The target is the iron-sulfur cluster assembly protein.

Target sequence: MFTRLLRPGLQNSARLTTKRLYHPKVIDHYTNPRNVGSLDKKLPNVGTGLVGAPACGDVMKLQIQVDDSGVIENVKFKTFGCGSAIASSSYMTELVRGKTLEDAARIKNTEIAKELSLPPVKLHCSMLAEDAIKAAIKDYQTKRKSTVLH

Starting minibinder sequence: MSDEEVERIFEEMLEEAREMYGELGMSREAMLKGIFMHMYTLYRNGDFSEDEFKRFLKLFLKYIQ

Predicted structure:
Amino acid sequence: MFTRLLRPGLQNSARLTTKRLYHPKVIDHYTNPRNVGSLDKKLPNVGTGLVGAPACGDVMKLQIQVDDSGVIENVKFKTFGCGSAIASSSYMTELVRGKTLEDAARIKNTEIAKELSLPPVKLHCSMLAEDAIKAAIKDYQTKRKSTVLH
Amino acid sequence: MSDEEVERIFEEMLEEAREMYGELGMSREAMLKGIFMHMYTLYRNGDFSEDEFKRFLKLFLKYIQ
Repeated sequence: MFTRLLRPGLQNSARLTTKRLYHPKVIDHYTNPRNVGSLDKKLPNVGTGLVGAPACGDVMKLQIQVDDSGVIENVKFKTFGCGSAIASSSYMTELVRGKTLEDAARIKNTEIAKELSLPPVKLHCSMLAEDAIKAAIKDYQTKRKSTVLH
Repeated sequence: MSDEEVERIFEEMLEEAREMYGELGMSREAMLKGIFMHMYTLYRNGDFSEDEFKRFLKLFLKYIQ
């Protein structure tokens, strides 16, 4: 994940050909993932969702930073796994940025799988992304109850 | 990339993997699968040359010793 940013010139030759002939969102998110990184999980306004699929070894960490209005103002992710897991995480971060927690919680894996045209054997990647956002929201809400309580 | 940069990137990836897989309570086998698939994905994606991927693979095999 982090090494993609080190060699932008070398990554273009084969992918440029693919981009011209295909320009589906999965290739774009796969080769140029958005919002890679982390947030300080100790901050009270940051919710962290860490989820994994033991059978395949995919893991996703999704972090949301929520403003006073309940809107997700910043999102970061880190993922180990296949390209579909990276693309699902990247796409999820774009879906949730600027949404309320309520709206973000309604995002379904089927939307991710459809938009990215995930094959059947990779559908678990979209499910993992849905699980990650739900876990991040739950973590934030748990922290908020602890912080706001009298 | 220099050999030093490859080794640094591998160690950073490994430390992050230990944290994430460890917090989830996932097995060492699951972690090793995830790391391998991630390295392979980056190679397939063109982020690593074949020589760089072979270097990562050597580091990975040494680690699982």

All structures and binding outcomes described here come from computation, not from measurement.

Trial 1. Binder loop residue F48 has no lasting contact with the target. What does F48L do?

Result: Predicted affinity is essentially unchanged, and the starting design remains the parent, the design on which the next substitution is made. L48 also stays free of the target, which may explain the tolerance.

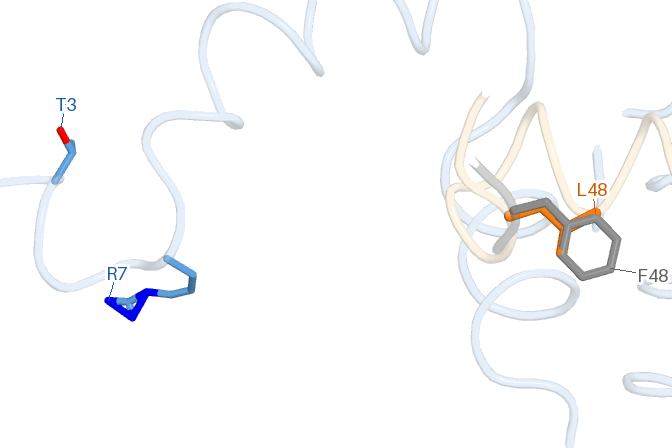
F48L near target T3 and R7, with the old side chain in gray, the new one in orange and target residues in blue. These views use one predicted model apiece and draw its polar contacts as dashes; only those that persist from model to model count as bonds in the text.

Trial 2. Binder D47, in the same loop, also lacks a steady target partner. What follows from D47F?

Result: Predicted affinity decreases sharply, so D47 stays. F47 lies against target L5, L6, L10, Y30 and T31. Elsewhere, binder E5 pairs with target R4, binder R8 comes near that same positive charge, and binder H38 hydrogen-bonds to the target G81 backbone. Repulsion or the loss of the loop's acid may outweigh the added packing.

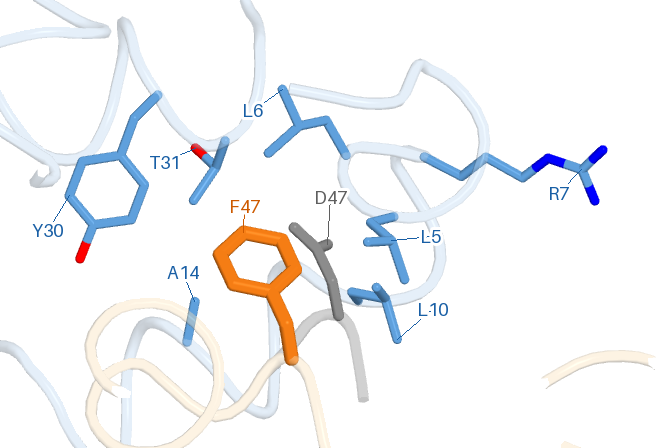
D47F with target L5, L6, L10, Y30 and T31.

Trial 3. What if the same unengaged aspartate is lengthened by D47E?

Result: There is little change in predicted affinity, and the parent stands. E47 only grazes target L6, R7 and T31, while binder H38 and N45 gain hydrogen bonds to the target's G81 backbone and Y30, respectively. Keeping the negative charge may be why glutamate fares better than phenylalanine.

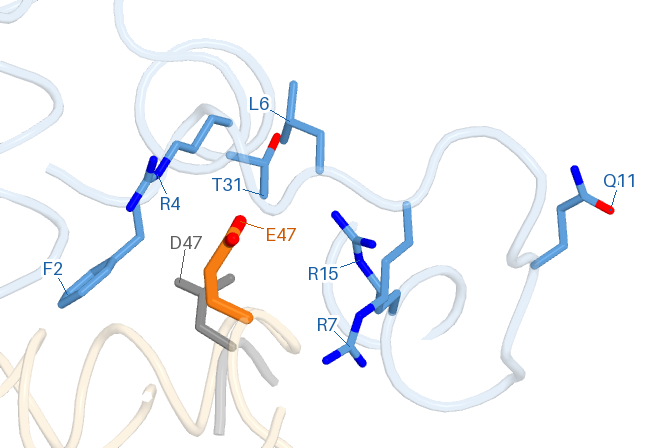
D47E with target R4, L6, R7 and T31.

Trial 4. Binder M37, in helix 2, brushes target G81 and C82. How does M37K fare?

Result: Predicted affinity increases, and M37K joins the parent. K37 forms a salt bridge with target D58, hydrogen-bonds to the target C56 backbone and rests against target G81. Lysine probably suits this spot because it offers a reach like methionine's, with a charged tip for the nearby oxygens.

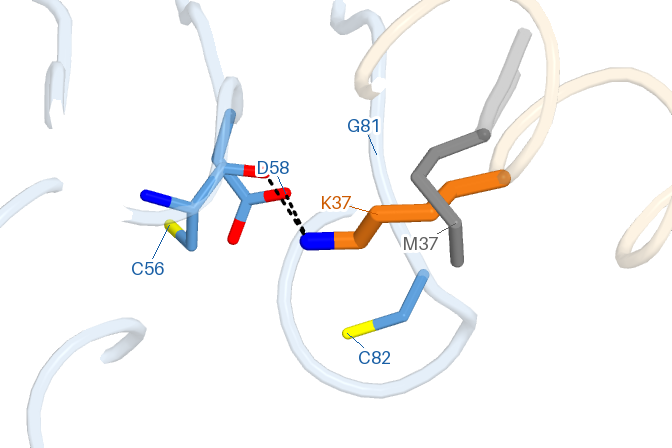
M37K with target C56, D58, G81 and C82.

Trial 5. Binder E16, in helix 1, lies against target K78 and F80 and forms a salt bridge with that lysine. What does E16K do?

Result: A large decrease in predicted affinity leaves the parent as it is. K16 still meets target F80 and hydrogen-bonds to the target T79 backbone, but the salt bridge is gone. The binder shifts, separating its M20 from target L50 and its M26 from target G57 and V59. Putting like charges together is the likely cause.

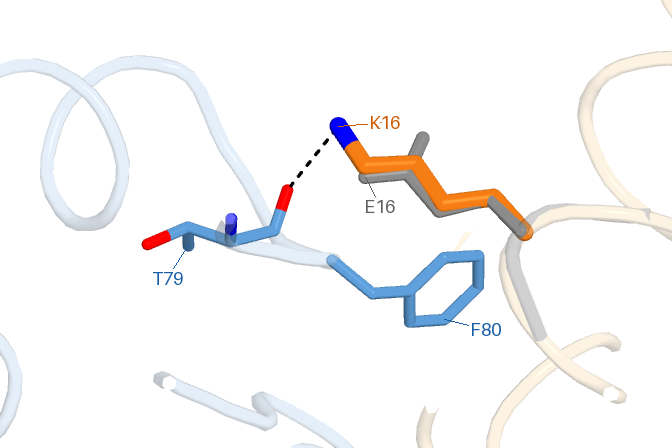
E16K with target T79 and F80, the parent binder overlaid on the new pose.

Trial 6. Binder N45, in helix 2, rests on target Y30 and T31. What happens with N45E?

Result: Predicted affinity decreases, and the substitution is dropped. E45 contacts target Y22 and Y30 but leaves T31, while binder H38 gains a hydrogen bond to the target G81 backbone. A longer, charged side chain may be costly to shelter from water here without a salt bridge.

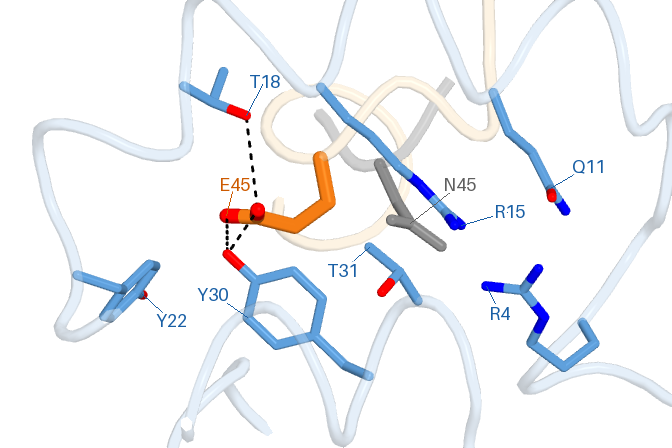
N45E with target Y22, Y30 and T31.

Trial 7. Binder E16 pairs with target K78 and touches target F80. What is the effect of E16R?

Result: Predicted affinity decreases steeply, and E16 is retained. R16 keeps only the F80 contact. The binder moves: its E19 and E23 form salt bridges with target K78 and K61, and its M20 reaches target M60, but packing against target L50, V51 and G57 is lost. Both positive replacements suggest that target K78 favors an acid at this position.

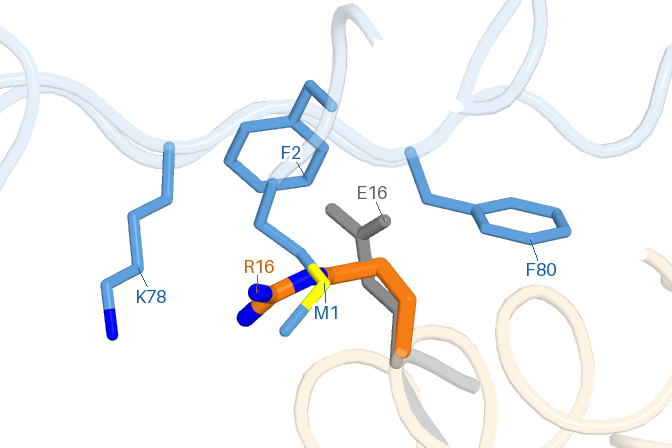
E16R with target K78 and F80, the parent binder overlaid on the new pose.

Trial 8. The binder's first residue, M1, makes no consistent target contact. How does M1I fare?

Result: The substitution decreases predicted affinity and is set aside. I1 has no steady partner either, although binder I9 now meets target L5 and binder M13 meets target F2. These contacts do not explain the loss.

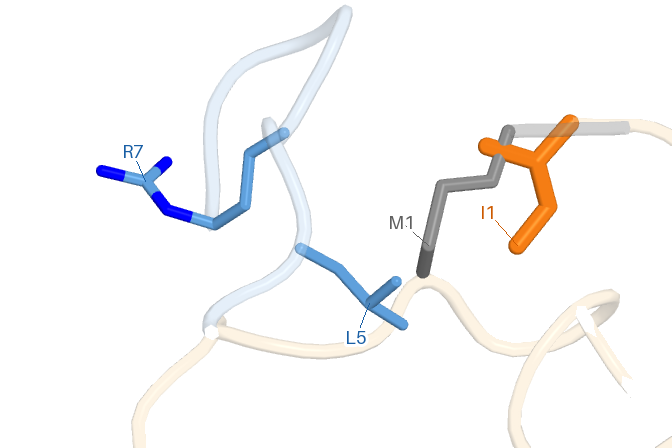
M1I with target L5 and R7.

Trial 9. Binder N45 sits against target Y30 and T31. What follows from N45A?

Result: Predicted affinity increases, so N45A is carried forward with M37K. A45 touches the same target residues. A methyl group apparently supplies enough packing without the cost of burying an amide, and alanine's preference for helices may also help.

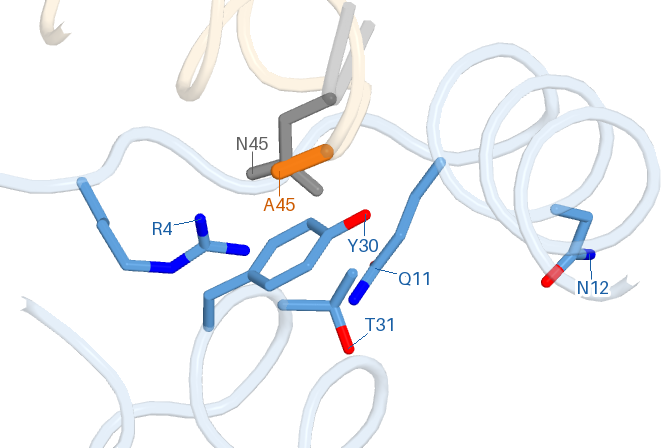
N45A with target Y30 and T31.

Trial 10. Binder A45 now contacts target Y30 and T31. What does A45V do?

Result: Valine decreases predicted affinity, and alanine stays. V45 keeps target Y30 but loses T31, and binder T41 also parts from Y30. The branched side chain may be too bulky, which fits alanine also outperforming asparagine and glutamate.

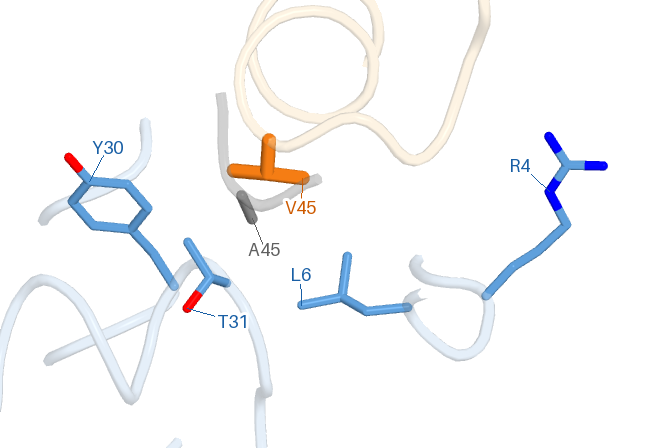
A45V with target Y30 and T31.

Trial 11. Binder E12, in helix 1, makes only glancing contact with target M1. What happens with E12G?

Result: Predicted affinity holds about level, and the parent is kept. G12 has no regular target contact, and the binder's placement shifts. The glutamate side chain seems to contribute little.

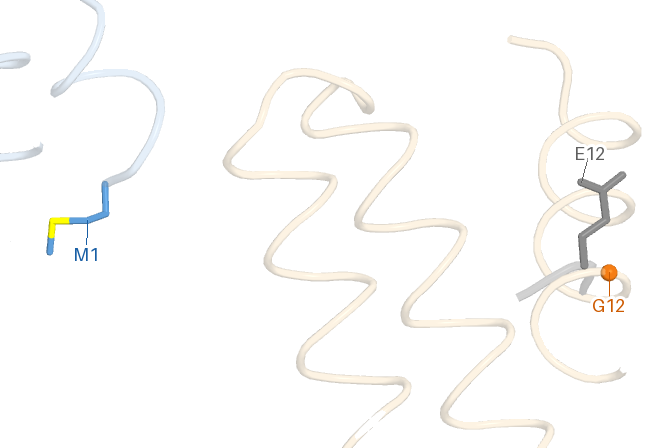
E12G with target M1.

Trial 12. Binder Y21, in helix 1, hydrogen-bonds to the target G57 backbone and nestles against target G57, V59 and F80. What is the effect of Y21V?

Result: Predicted affinity decreases, so Y21 remains. V21 scarcely reaches target V59. Binder A30 and K37 gain contacts with target P54 and C82, respectively, but these probably cannot replace the aromatic ring and its hydrogen-bonding hydroxyl.

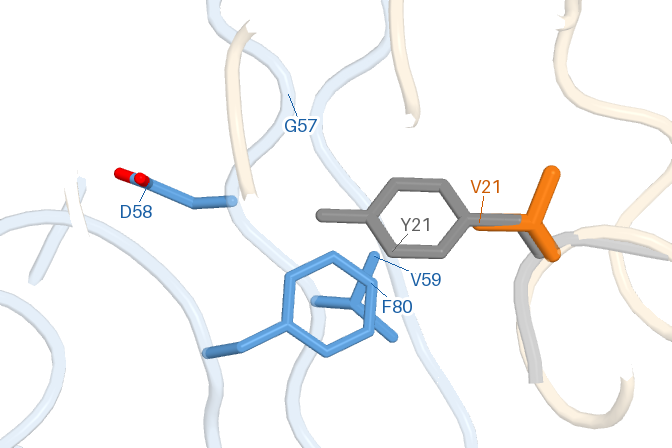
Y21V with target G57, V59 and F80.

Trial 13. Binder loop residue S49 has no persistent target partner. How does S49K fare?

Result: Predicted affinity stays much the same, and the substitution is not kept. K49 finds no partner either, so its charge probably matters little to the interface.

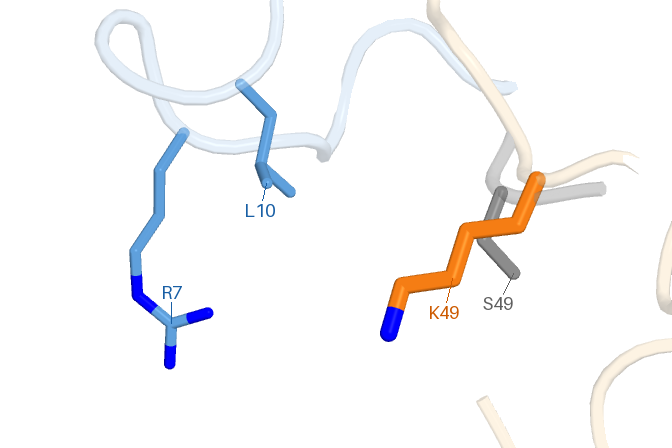
S49K with target R7 and L10.

Trial 14. Binder M13, in helix 1, leans on target F80. What does M13L do?

Result: With no appreciable change in predicted affinity, the parent keeps M13. L13 contacts target F2 as well as F80. Either hydrophobic side chain appears adequate for covering the F80 ring.

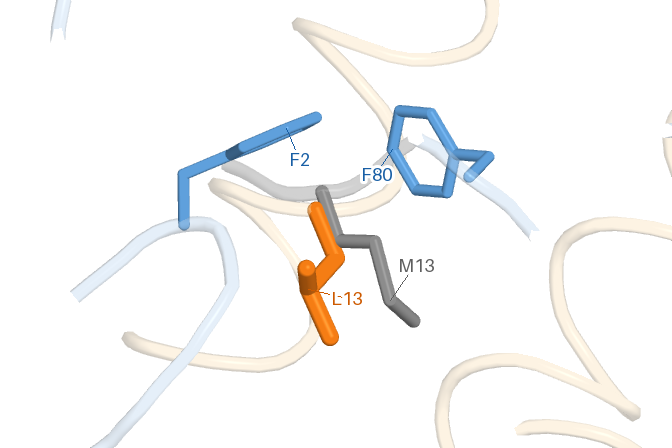
M13L with target F2 and F80.

Trial 15. Binder K33, in helix 2, donates a hydrogen bond to the target A55 backbone. What follows from K33I?

Result: Predicted affinity is about unchanged, and K33 stays. I33 loses the bond and only skims target C56, while binder K37 gains contact with target C82. The bond may be worth little in competition with water, or the new packing may offset its loss.

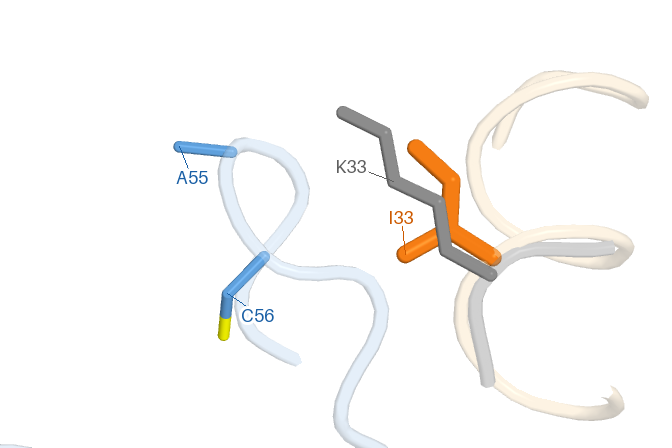
K33I with target A55 and C56.

Trial 16. Binder A30, in helix 2, lightly touches target P54 and G57. What happens with A30T?

Result: Predicted affinity decreases, and the parent stands. T30 presses against target P54, and binder K37 reaches target C82. Binder H38 switches its hydrogen bond from the backbone of target T79 to that of G81, binder T41 loses its bond to the target G83 backbone, and binder M26 leaves target G57. The larger, branched residue may disturb how helix 2 sits.

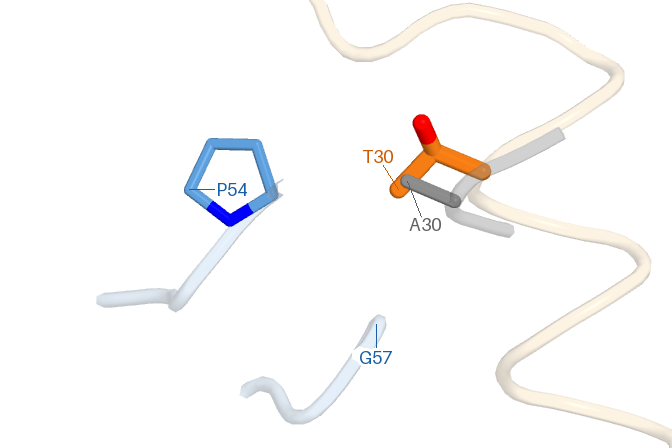
A30T with target P54 and G57.

Trial 17. Binder R44, in helix 2, makes marginal contact with target T18 and L21. What is the effect of R44M?

Result: An increase in predicted affinity brings R44M into the parent. M44 settles against target T18, Y22 and Y30. Binder E16 also gains contact with target F2, and binder Y43 touches target N12 and hydrogen-bonds to it through its own backbone. A flexible, nonpolar side chain probably fits this tyrosine-lined patch better than arginine does.

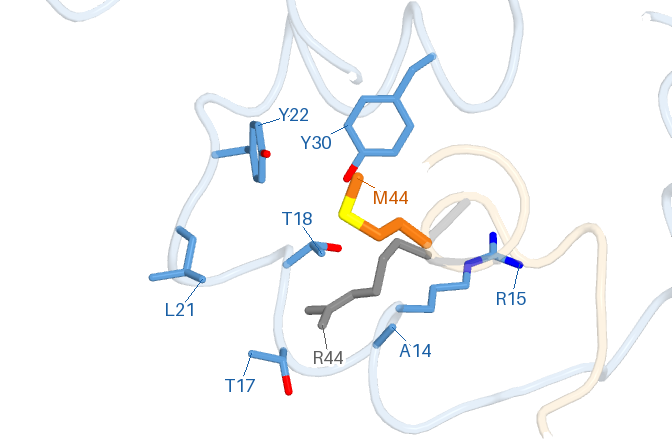
R44M with target T18, L21, Y22 and Y30.

Trial 18. Binder I35, in helix 2, just reaches target F80. How does I35M fare?

Result: Predicted affinity hardly moves, and I35 is retained. M35 makes fuller contact with target F80, but several binder residues already cover that ring, so more packing may add little.

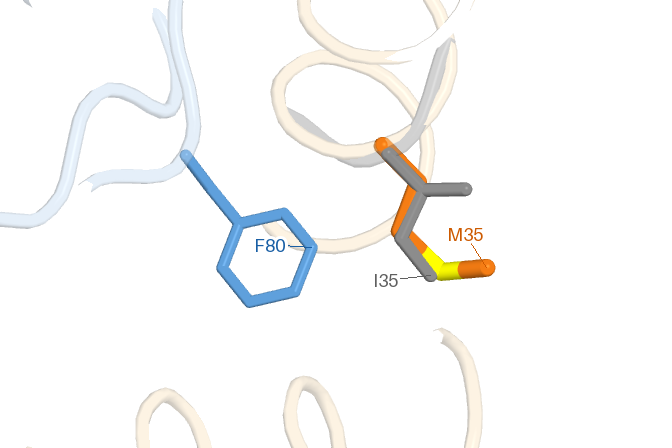
I35M with target F80.

The best design overall carries M37K/R44M/N45A. Its predicted affinity is far higher than that of the starting design, and its interface is modelled with confidence.

Final sequence: MSDEEVERIFEEMLEEAREMYGELGMSREAMLKGIFKHMYTLYMAGDFSEDEFKRFLKLFLKYIQ

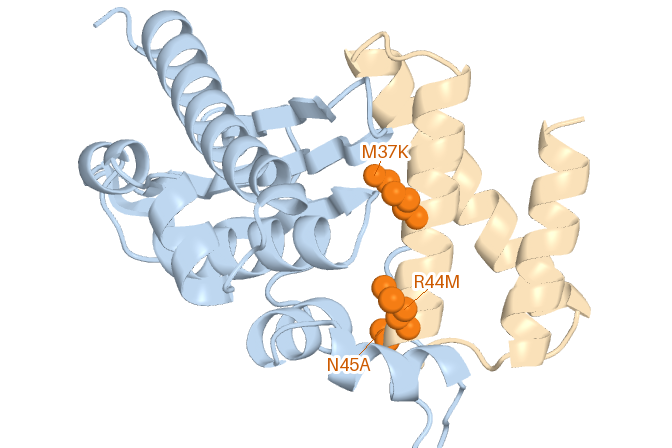
The whole final complex, with the target in pale blue, the binder in pale orange and the M37K/R44M/N45A side chains as orange spheres.

On binder helix 1 and the following loop, the predictions favor a hydrophobic face, in which M13, A17, M20, Y21, L24 and M26 cover the target strands around L50, V59 and F80. Leucine serves about as well as methionine at position 13, whereas position 21 prefers tyrosine, with its ring and hydrogen bond, to valine. Beside this patch, binder position 16 favors an acid opposite target K78. Binder E23 similarly pairs with target K41, though no trial tests it.

On helix 2, the predictions favor lysine at 37 for target D58 and the C56 backbone, methionine at 44 for target T18, Y22 and Y30, and small alanines at 30 and 45. Binder H38 and T41 add packing and hydrogen bonds to the target backbone in the final model, but are also untested. Binder positions 12, 33, 35, 48 and 49 tolerate the substitutions tried.

The predictions disfavor a positive charge at binder position 16, larger side chains at 30 and 45, phenylalanine in place of an acid at 47 and, for unclear reasons, isoleucine at 1. Extra contacts alone do not ensure higher predicted affinity: the gains appear where a side chain's size and charge match the patch of target it faces.